# Mutating a nanobody against a PaaI family thioesterase

The target was a PaaI family thioesterase from Evansella.

Target sequence: MNQTFKANELVTVVTENRKPPNCDITLNIQPVKAENGIAEAVWQVDEKFINGVGVAMGGYVASAADITMAYAVSSLLESSESFFSINLQTTFHKPVAVGEAVVEAKVEKKGRKVAYLIAEVKQNGKLAATVHSSVMIINNEE

Starting nanobody, numbered sequentially along the chain: QVQLQESGGGLVQAGGSLRLSCAASGSITNIQTMGWYRQAPGKQREFVAISWFENLNYAGSVKGRFTISRDNAKNTVYLQMNSLEPEDTAVYYCNVFVLGNRYWGQGTQVTVSA

Backbone model:
């Protein structure tokens, strides 16, 4: 059964051991921390994510960050708030290989209508990618 | 306050099989993820297999030879290791996530002789 979350309840995947959205499961991206505008996920990079030149496809790297950033912003949302991505911009520093990678995301700044998110994808202690995103905050009571 | 008890390691000839077990106890309400990692001498700890809801994921080097399974009633994860190779020699660590915290077992030695 696929679960749908209110935006502020996504953190309950971590805090209450709830089944995550299907995209997390499909992409092997496991959230392990989500509080105070900070999230961490473990990404098990499988052979299925590897592109034709032998490294993880950049879109999957960006998706790992995108998912993790959603948990970070969720931890700061009120129950009346939701969000939608405005952009997702990835800078690739090093290739990501098969194996475990760690994704760290934080809300850099949250305003009333827009929040800035950053994430870092690391593997074997090395920074592989930096990701930036702006999201629109929607408040149902305004 | 999660305790993990691994068992089932040992010495085996190449081509043989072993079954590892790891039982979790303590503050273990709703274990989300259970899995296995390994560390050979002089190498970094590496992922072997993970059971995460409906997903069973394996490192490429063990696909088709190793099978992870769980008994949620016993909070126990198993790793059936078939067609063992000398390269599988390592300390195998149980790993679980409970309420956002990662816990490790003490490890069990697996040695595969030529």
């Amino acid at each position: 059964m696929n679960q749908t979350f209110k935006a502020n309840e996504l953190v309950t995947v971590v805090t209450e051991n709830r089944k995550p959205p299907n995209c997390d499961i499909t992409l092997n991206i496991q959230p392990v921390k989500a509080e105070n505008g900070i999230a961490e996920a473990v990404w098990q990079v499988d052979e299925k994510f590897i592109n034709g030149v032998g490294v993880a496809m950049g879109g999957y790297v960006a998706s790992a960050a995108d998912i993790t950033m959603a948990y970070a912003v969720s931890s700061l949302l009120e129950s009346s708030e939701s969000f939608f991505s405005i952009n997702l911009q990835t800078t690739f520093h090093k290739p990501v290989a098969v194996g475990e990678a760690v994704v760290e995301a934080k809300v850099e700044k949250k305003g009333r209508k827009v929040a800035y998110l950053i994430a870092e994808v690391k593997q074997n202690g090395k920074l592989a990618a930096t990701v930036h995103s702006s999201v629109m905050i929607i408040n149902n009571e305004e | 306050q999660v305790q993990l008890q691994e068992s089932g390691g040992g010495l085996v000839q190449a081509g043989g099989s072993l079954r590892l077990s790891c039982a979790a106890s303590g503050s273990i309400t709703n274990i989300q993820t259970m899995g296995w990692y390994r560390q050979a001498p002089g190498k970094q700890r590496e992922f072997v297999a993970i059971s995460w809801f409906e997903n069973l994921n394996y490192a490429g080097s063990v696909k088709g030879r190793f099978t992870i399974s769980r008994d949620n009633a016993k909070n126990t994860v198993y790793l059936q290791m078939n067609s063992l190779e000398p390269e599988d020699t390592a300390v195998y660590y149980c790993n679980v996530f409970v309420l956002g915290n990662r816990y490790w077992g003490q490890g069990t030695q697996v040695t595969v002789s030529a």

All structures and binding outcomes here came from computational prediction, not measurement.

## Variant 1: E54W and R102S

E54W with R102S gave a large predicted loss against the starting design. In the binder's CDR2 and CDR3 loops, Glu54 and Arg102 had formed salt bridges with target Lys19 and Glu100, respectively. Both replacements were uncharged, which may explain why no reliable pose emerged.

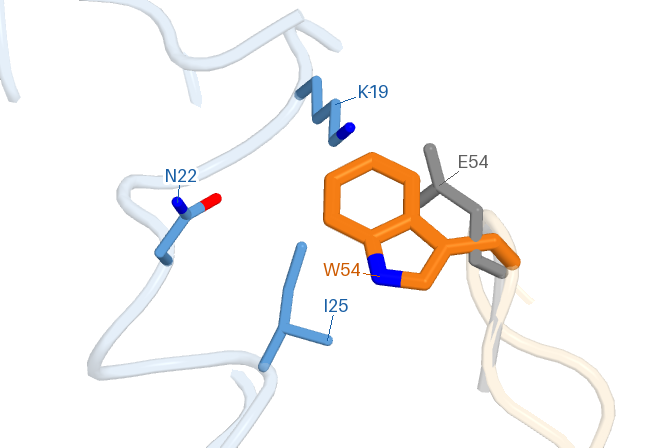
E54W overlaid on the earlier pose near target Lys19, with the old side chain gray, the new orange and target residues blue. Here and below, any dashes link polar atoms that lie close in one sampled model; the text goes by what most predictions agree on, which may be fewer bonds.

## Variant 2: G100I and R102K

A large predicted loss followed G100I and R102K. Binder Gly100 had grazed target Val32, and Arg102 had paired with target Glu100. The variant could not be placed confidently, so keeping the positive charge was not enough, at least alongside a bulky isoleucine.

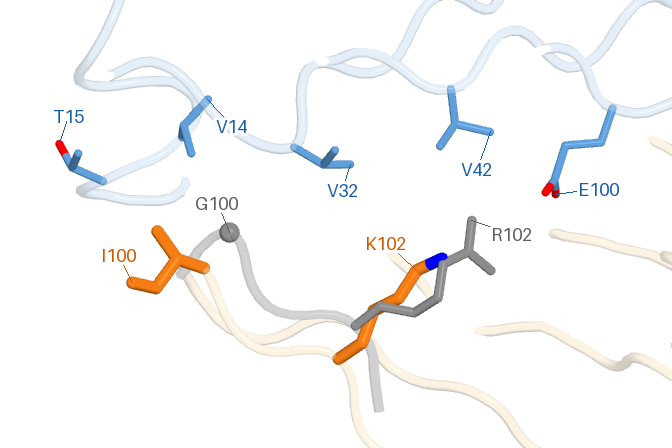
G100I and R102K near target Val32 and Glu100.

## Variant 3: N55D and G100D

N55D and G100D produced a large predicted loss. Binder Asn55 had packed against target Ile25 and hydrogen-bonded to its backbone. The new pose was uncertain, but added negative charge may have suited neither this spot nor the hydrophobic target Val32 beside binder position 100.

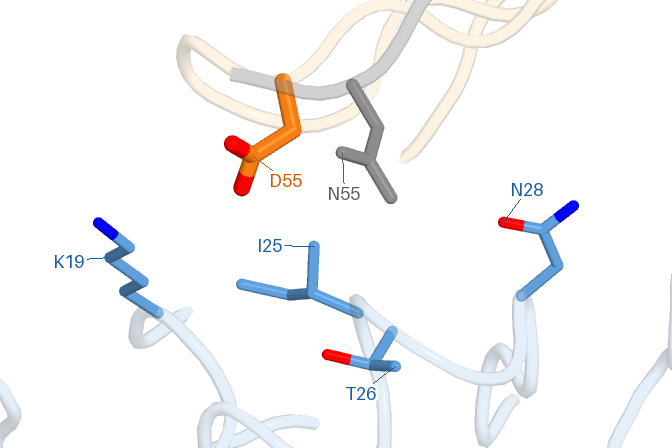
N55D near target Ile25 and Asn28.

## Variant 4: W52F and L99A

W52F with L99A left the prediction essentially unchanged, and the starting design stayed. Binder Trp52 had covered a broad patch, of which phenylalanine kept only target Pro20 and Gln30. Binder Ala99 lost leucine's faint contact with target Val14 and Thr15. Neither original side chain appeared essential.

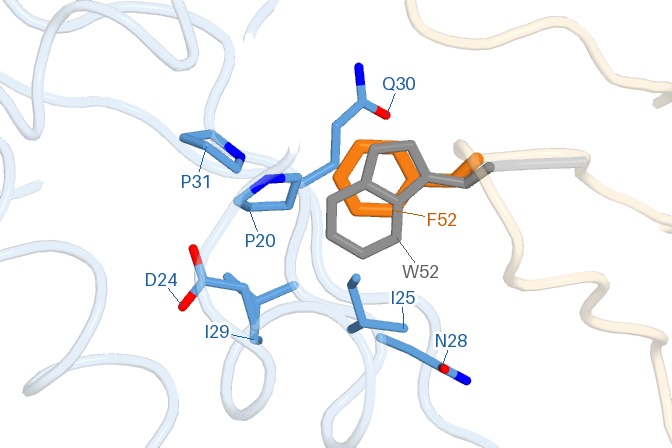
W52F near target Pro20, Ile25 and Gln30.

## Variant 5: W52Q and F53G

W52Q and F53G brought a predicted gain, making this the best design so far. With both CDR2 aromatics gone, the pose shifted. Binder Gln52 packed against target Gln30 and hydrogen-bonded to the Pro31 backbone, while Gly53 gave up phenylalanine's packing on target Arg18 to Pro20.

The binder also lost its salt bridge to target Lys19, but in CDR1, Asn30 reached the target's Thr15 backbone and Gln32 packed against its Val32. Smaller side chains may have let the whole nanobody settle differently.

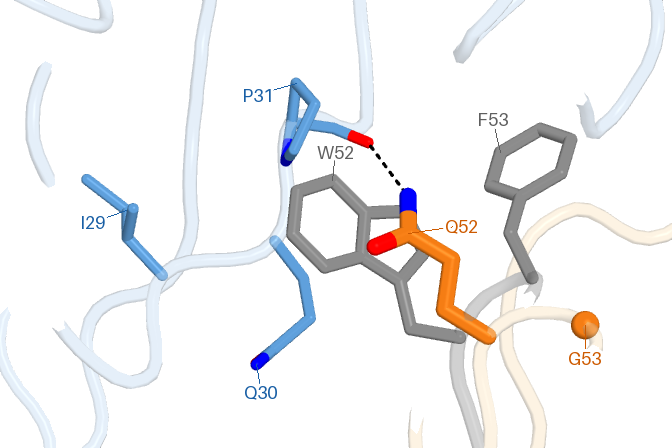
W52Q and F53G near target Gln30 and Pro31, with the old binder overlaid on the new pose.

## Variant 6: N30F and Q32N

N30F and Q32N yielded a large predicted gain, and both were carried forward. Binder Phe30 traded asparagine's hydrogen bonds for packing along target Thr15, Glu16 and Asn17. Binder Asn32 still lay against target Val32 but now hydrogen-bonded to target Asn17 and the Val14 backbone. Together, a broad ring and a shorter amide seemed to fit this helix end well.

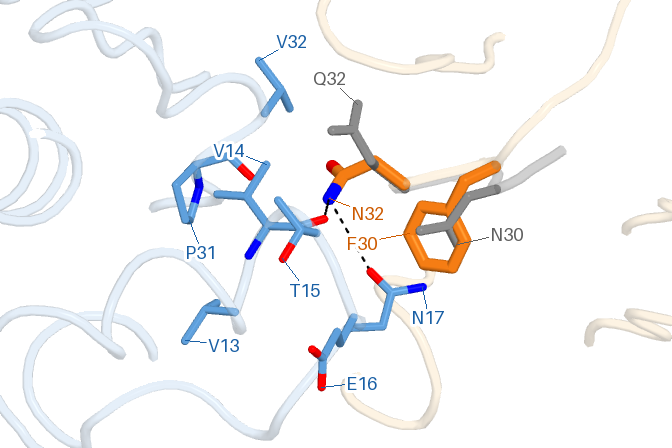
N30F and Q32N near target Val14 to Asn17 and Val32.

## Variant 7: G53P and N55K

Against the new best design so far, G53P and N55K showed a large predicted loss. Binder Gly53 had brushed target Asn17, and Asn55 had rested on target Pro20. No dependable pose remained; proline's rigidity or lysine's length and charge could have disturbed CDR2.

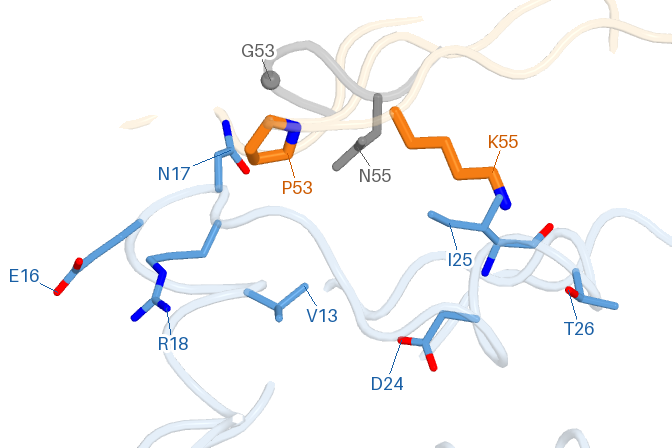
G53P and N55K overlaid on the earlier pose near target Asn17 and Asp24.

## Variant 8: F30S and Q52F

F30S with Q52F caused a large predicted loss. Binder Ser30 lost the ring's packing along the helix and only grazed target Asn17. Binder Phe52 packed against target Pro20, Gln30 and Pro31, but could not replace glutamine's hydrogen bond to the target's Val13 backbone. The backbone hydrogen bond from binder Asn32 to target Asn17 also disappeared.

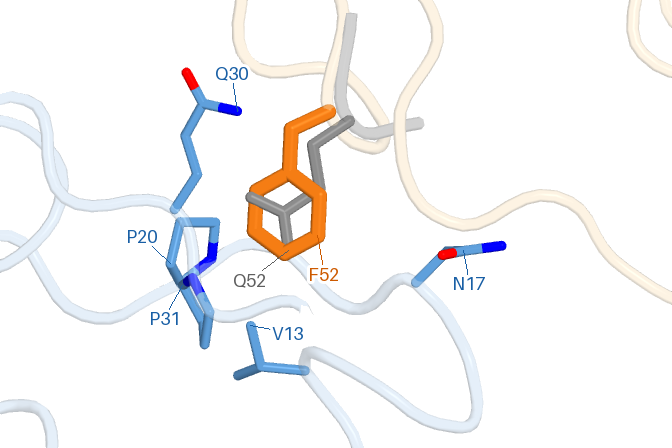
Q52F near target Val13, Pro20 and Gln30.

## Variant 9: I50V and R102P

For I50V and R102P, the result was a large predicted loss, without a trustworthy pose. Binder Ile50 had hardly contacted target Gln30, so the likelier cause was proline, which removed the charge facing target Glu100 and could have strained CDR3.

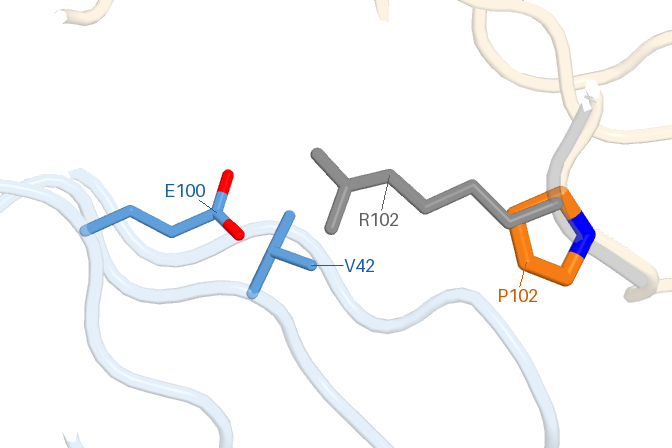
R102P overlaid on the earlier pose near target Val42 and Glu100.

## Variant 10: N32D and G53P

N32D and G53P led to a large predicted loss and an unresolved pose. Binder Asn32 had hydrogen-bonded to target Val14 and Asn17. Aspartate has a similar shape, but its charged side chain cannot donate hydrogen bonds. Proline at binder position 53 was also a plausible cause.

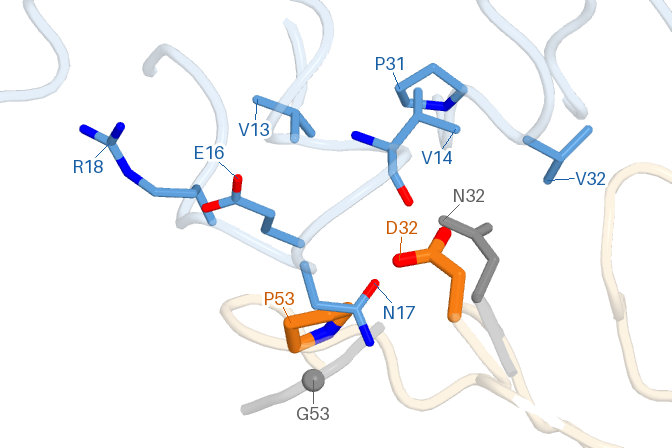
N32D and G53P overlaid on the earlier pose near target Val14 and Asn17.

## Variant 11: I31M and R102I

Combining I31M with R102I gave a large predicted loss and no reliable placement. Binder Ile31 had bonded to target Asn17 through its backbone, which methionine could in principle also do. Isoleucine, however, could not reproduce the salt bridge to target Glu100.

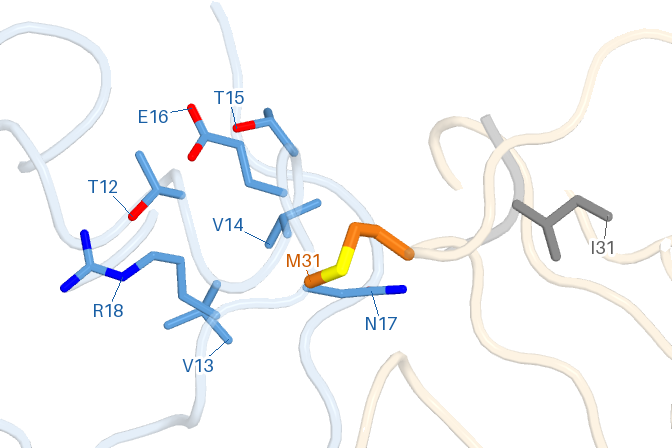
I31M overlaid on the earlier pose near target Val14 and Asn17.

## Variant 12: N32R and L99I

A large predicted loss accompanied N32R and L99I, and the pose was uncertain. Binder Leu99 had only skimmed target Val32, so suspicion fell on arginine, probably too long for asparagine's place among target Val14, Asn17 and Val32.

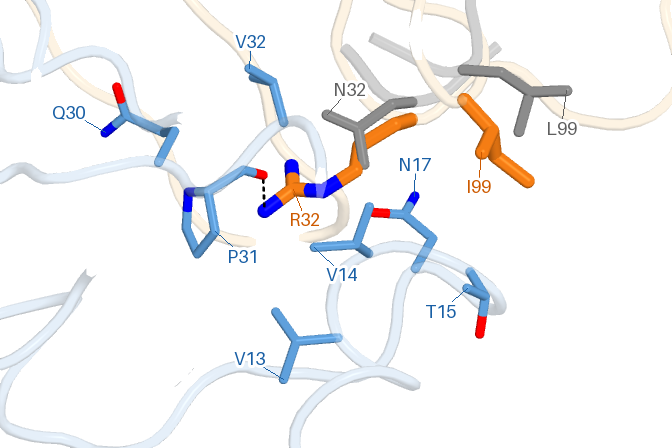
N32R and L99I near target Val14, Asn17 and Val32.

## Variant 13: G53L and N57S

G53L and N57S resulted in a large predicted loss. Binder Leu53 packed against target Asn17, and Ser57 replaced packing on target Asn28 with a hydrogen bond. These looked useful, but binder Asn32 lost its backbone bond to target Asn17, suggesting that leucine crowded the CDR1 contact.

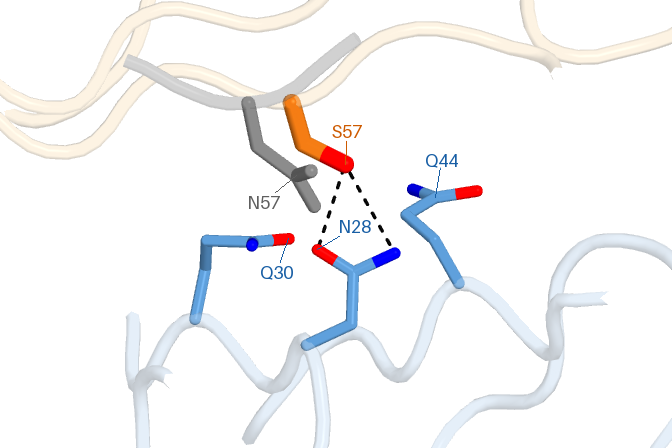
N57S near target Asn28 and Gln30.

## Variant 14: F30Y and G100S

With F30Y and G100S came a large predicted loss. Binder Tyr30 kept the ring's packing and added hydrogen bonds to target Glu16 and Asn17. Binder Ser100 touched target Lys33 but lost glycine's backbone-to-backbone bond with target Val32. That bond may have mattered more than the new ones, though neither mutation was tested alone.

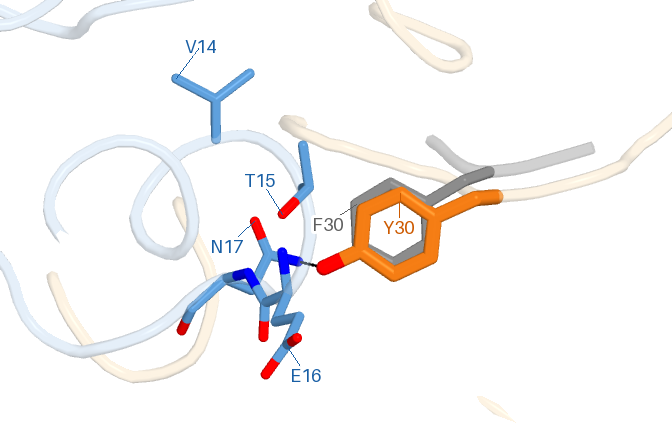
F30Y near target Thr15, Glu16 and Asn17.

## Variant 15: N55Y and F97L

N55Y and F97L produced a large predicted loss, leaving no credible pose. Binder Phe97 in CDR3 had covered target Val32 and Val42. Leucine offered those hydrophobic residues less surface, while tyrosine may have been too bulky beside target Pro20.

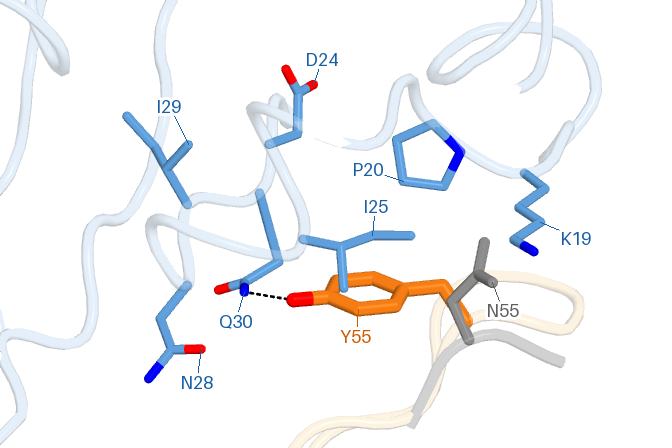
N55Y near target Pro20 and Ile25.

## Variant 16: N57Y and F97I

The outcome of N57Y with F97I was a large predicted loss. Binder position 57 moved its packing from target Asn28 to Gln30, and binder Ile97 reached target Val32 but no longer Val42. Binder Asn32 also lost its bonds to target Asn17, suggesting that the disturbance spread to CDR1.

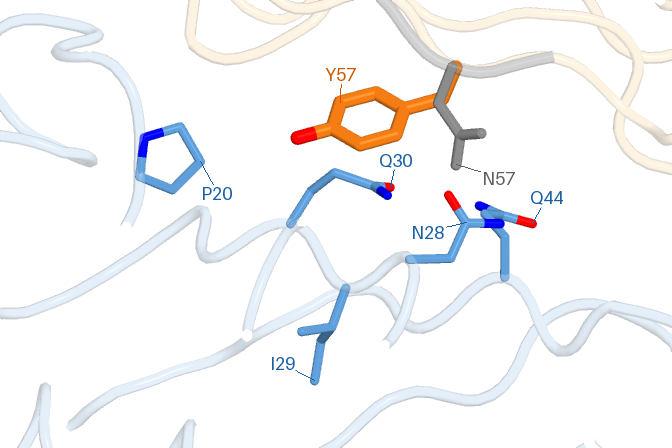
N57Y near target Asn28 and Gln30.

## Variant 17: L56I and N57S

L56I and N57S gave a predicted gain and became part of the best design so far. Binder Ser57 kept the packing on target Asn28 and hydrogen-bonded to Gln30. Nearby, binder Ile50 packed against target Gln30, and binder Asn55 bonded to that residue and the target's Ile29 backbone. Hydrogen bonds from the binder's Asn32 and Tyr37 side chains to target Asn17 and Gln44 were lost.

Binder position 56 made no steady contact before or after, so any effect was probably indirect. N57S had accompanied a loss in variant 13, which showed how much the partner mutation mattered.

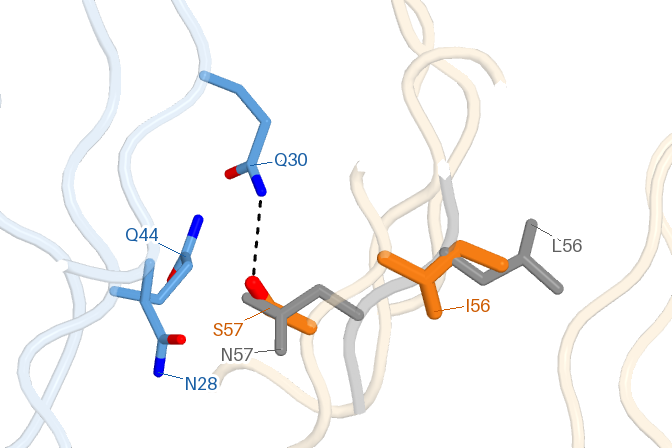
L56I and N57S near target Asn28, Gln30 and Gln44.

## Variant 18: G53Q and N55V

G53Q with N55V brought a large predicted loss. Binder Val55 packed against target Pro20 and Ile25 but could not keep asparagine's hydrogen bonds to Ile29 and Gln30. Binder Gln53 engaged target Asn17, while binder Asn32 lost its backbone bond there and its packing on target Val32. As in variant 13, a larger residue at 53 may have displaced CDR1.

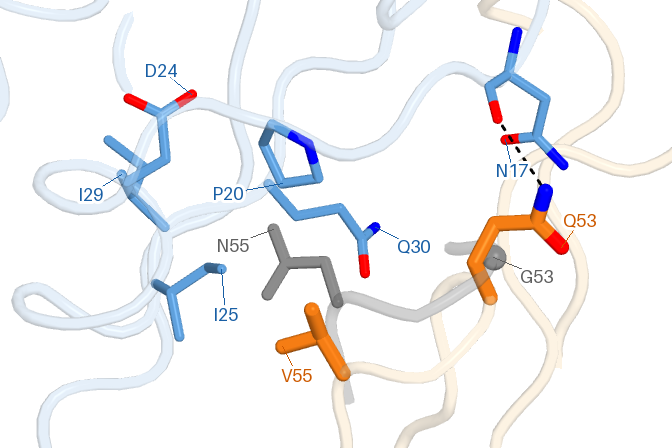
G53Q and N55V near target Asn17, Pro20 and Gln30.

## The best design overall

Variant 17 was the best overall, carrying N30F, Q32N, W52Q, F53G, L56I and N57S. It showed a large predicted gain over the start, with a confidently modelled interface.

Final sequence: QVQLQESGGGLVQAGGSLRLSCAASGSITFINTMGWYRQAPGKQREFVAISQGENISYAGSVKGRFTISRDNAKNTVYLQMNSLEPEDTAVYYCNVFVLGNRYWGQGTQVTVSA

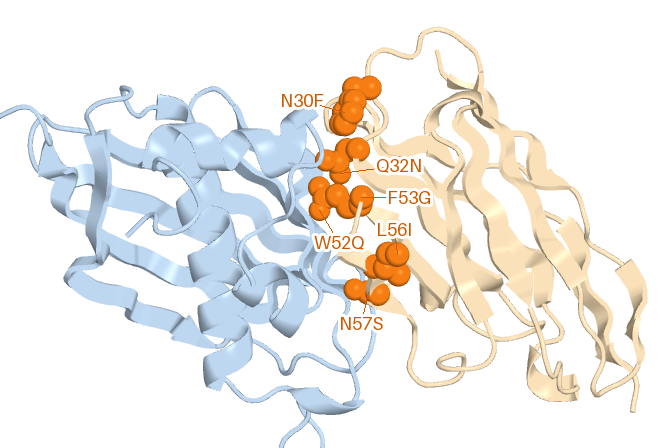
The final complex, with the target pale blue, the binder pale orange and side chains that differ from the start as orange spheres.

## What this target wants from a binder

In CDR1, the predictions favored a phenyl ring at binder position 30 against target Thr15 to Asn17, and a short neutral amide at 32. In CDR2, they favored glycine at 53, with polar Gln52, Asn55 and Ser57 around the target strand carrying Gln30. In CDR3, they favored Phe97 over target Val32 and Val42, glycine at 100, and Arg102 opposite target Glu100. Framework Tyr37, Phe47 and Lys63 contacted target Glu100, Gln44 and Asp46, respectively, but were never varied.

The predictions disfavored charge at binder position 32, anything larger than glycine at 53 or 100 in this pose, and replacing Asn55, Phe97 or Arg102. Because mutations came in pairs, each single-position preference remained an inference.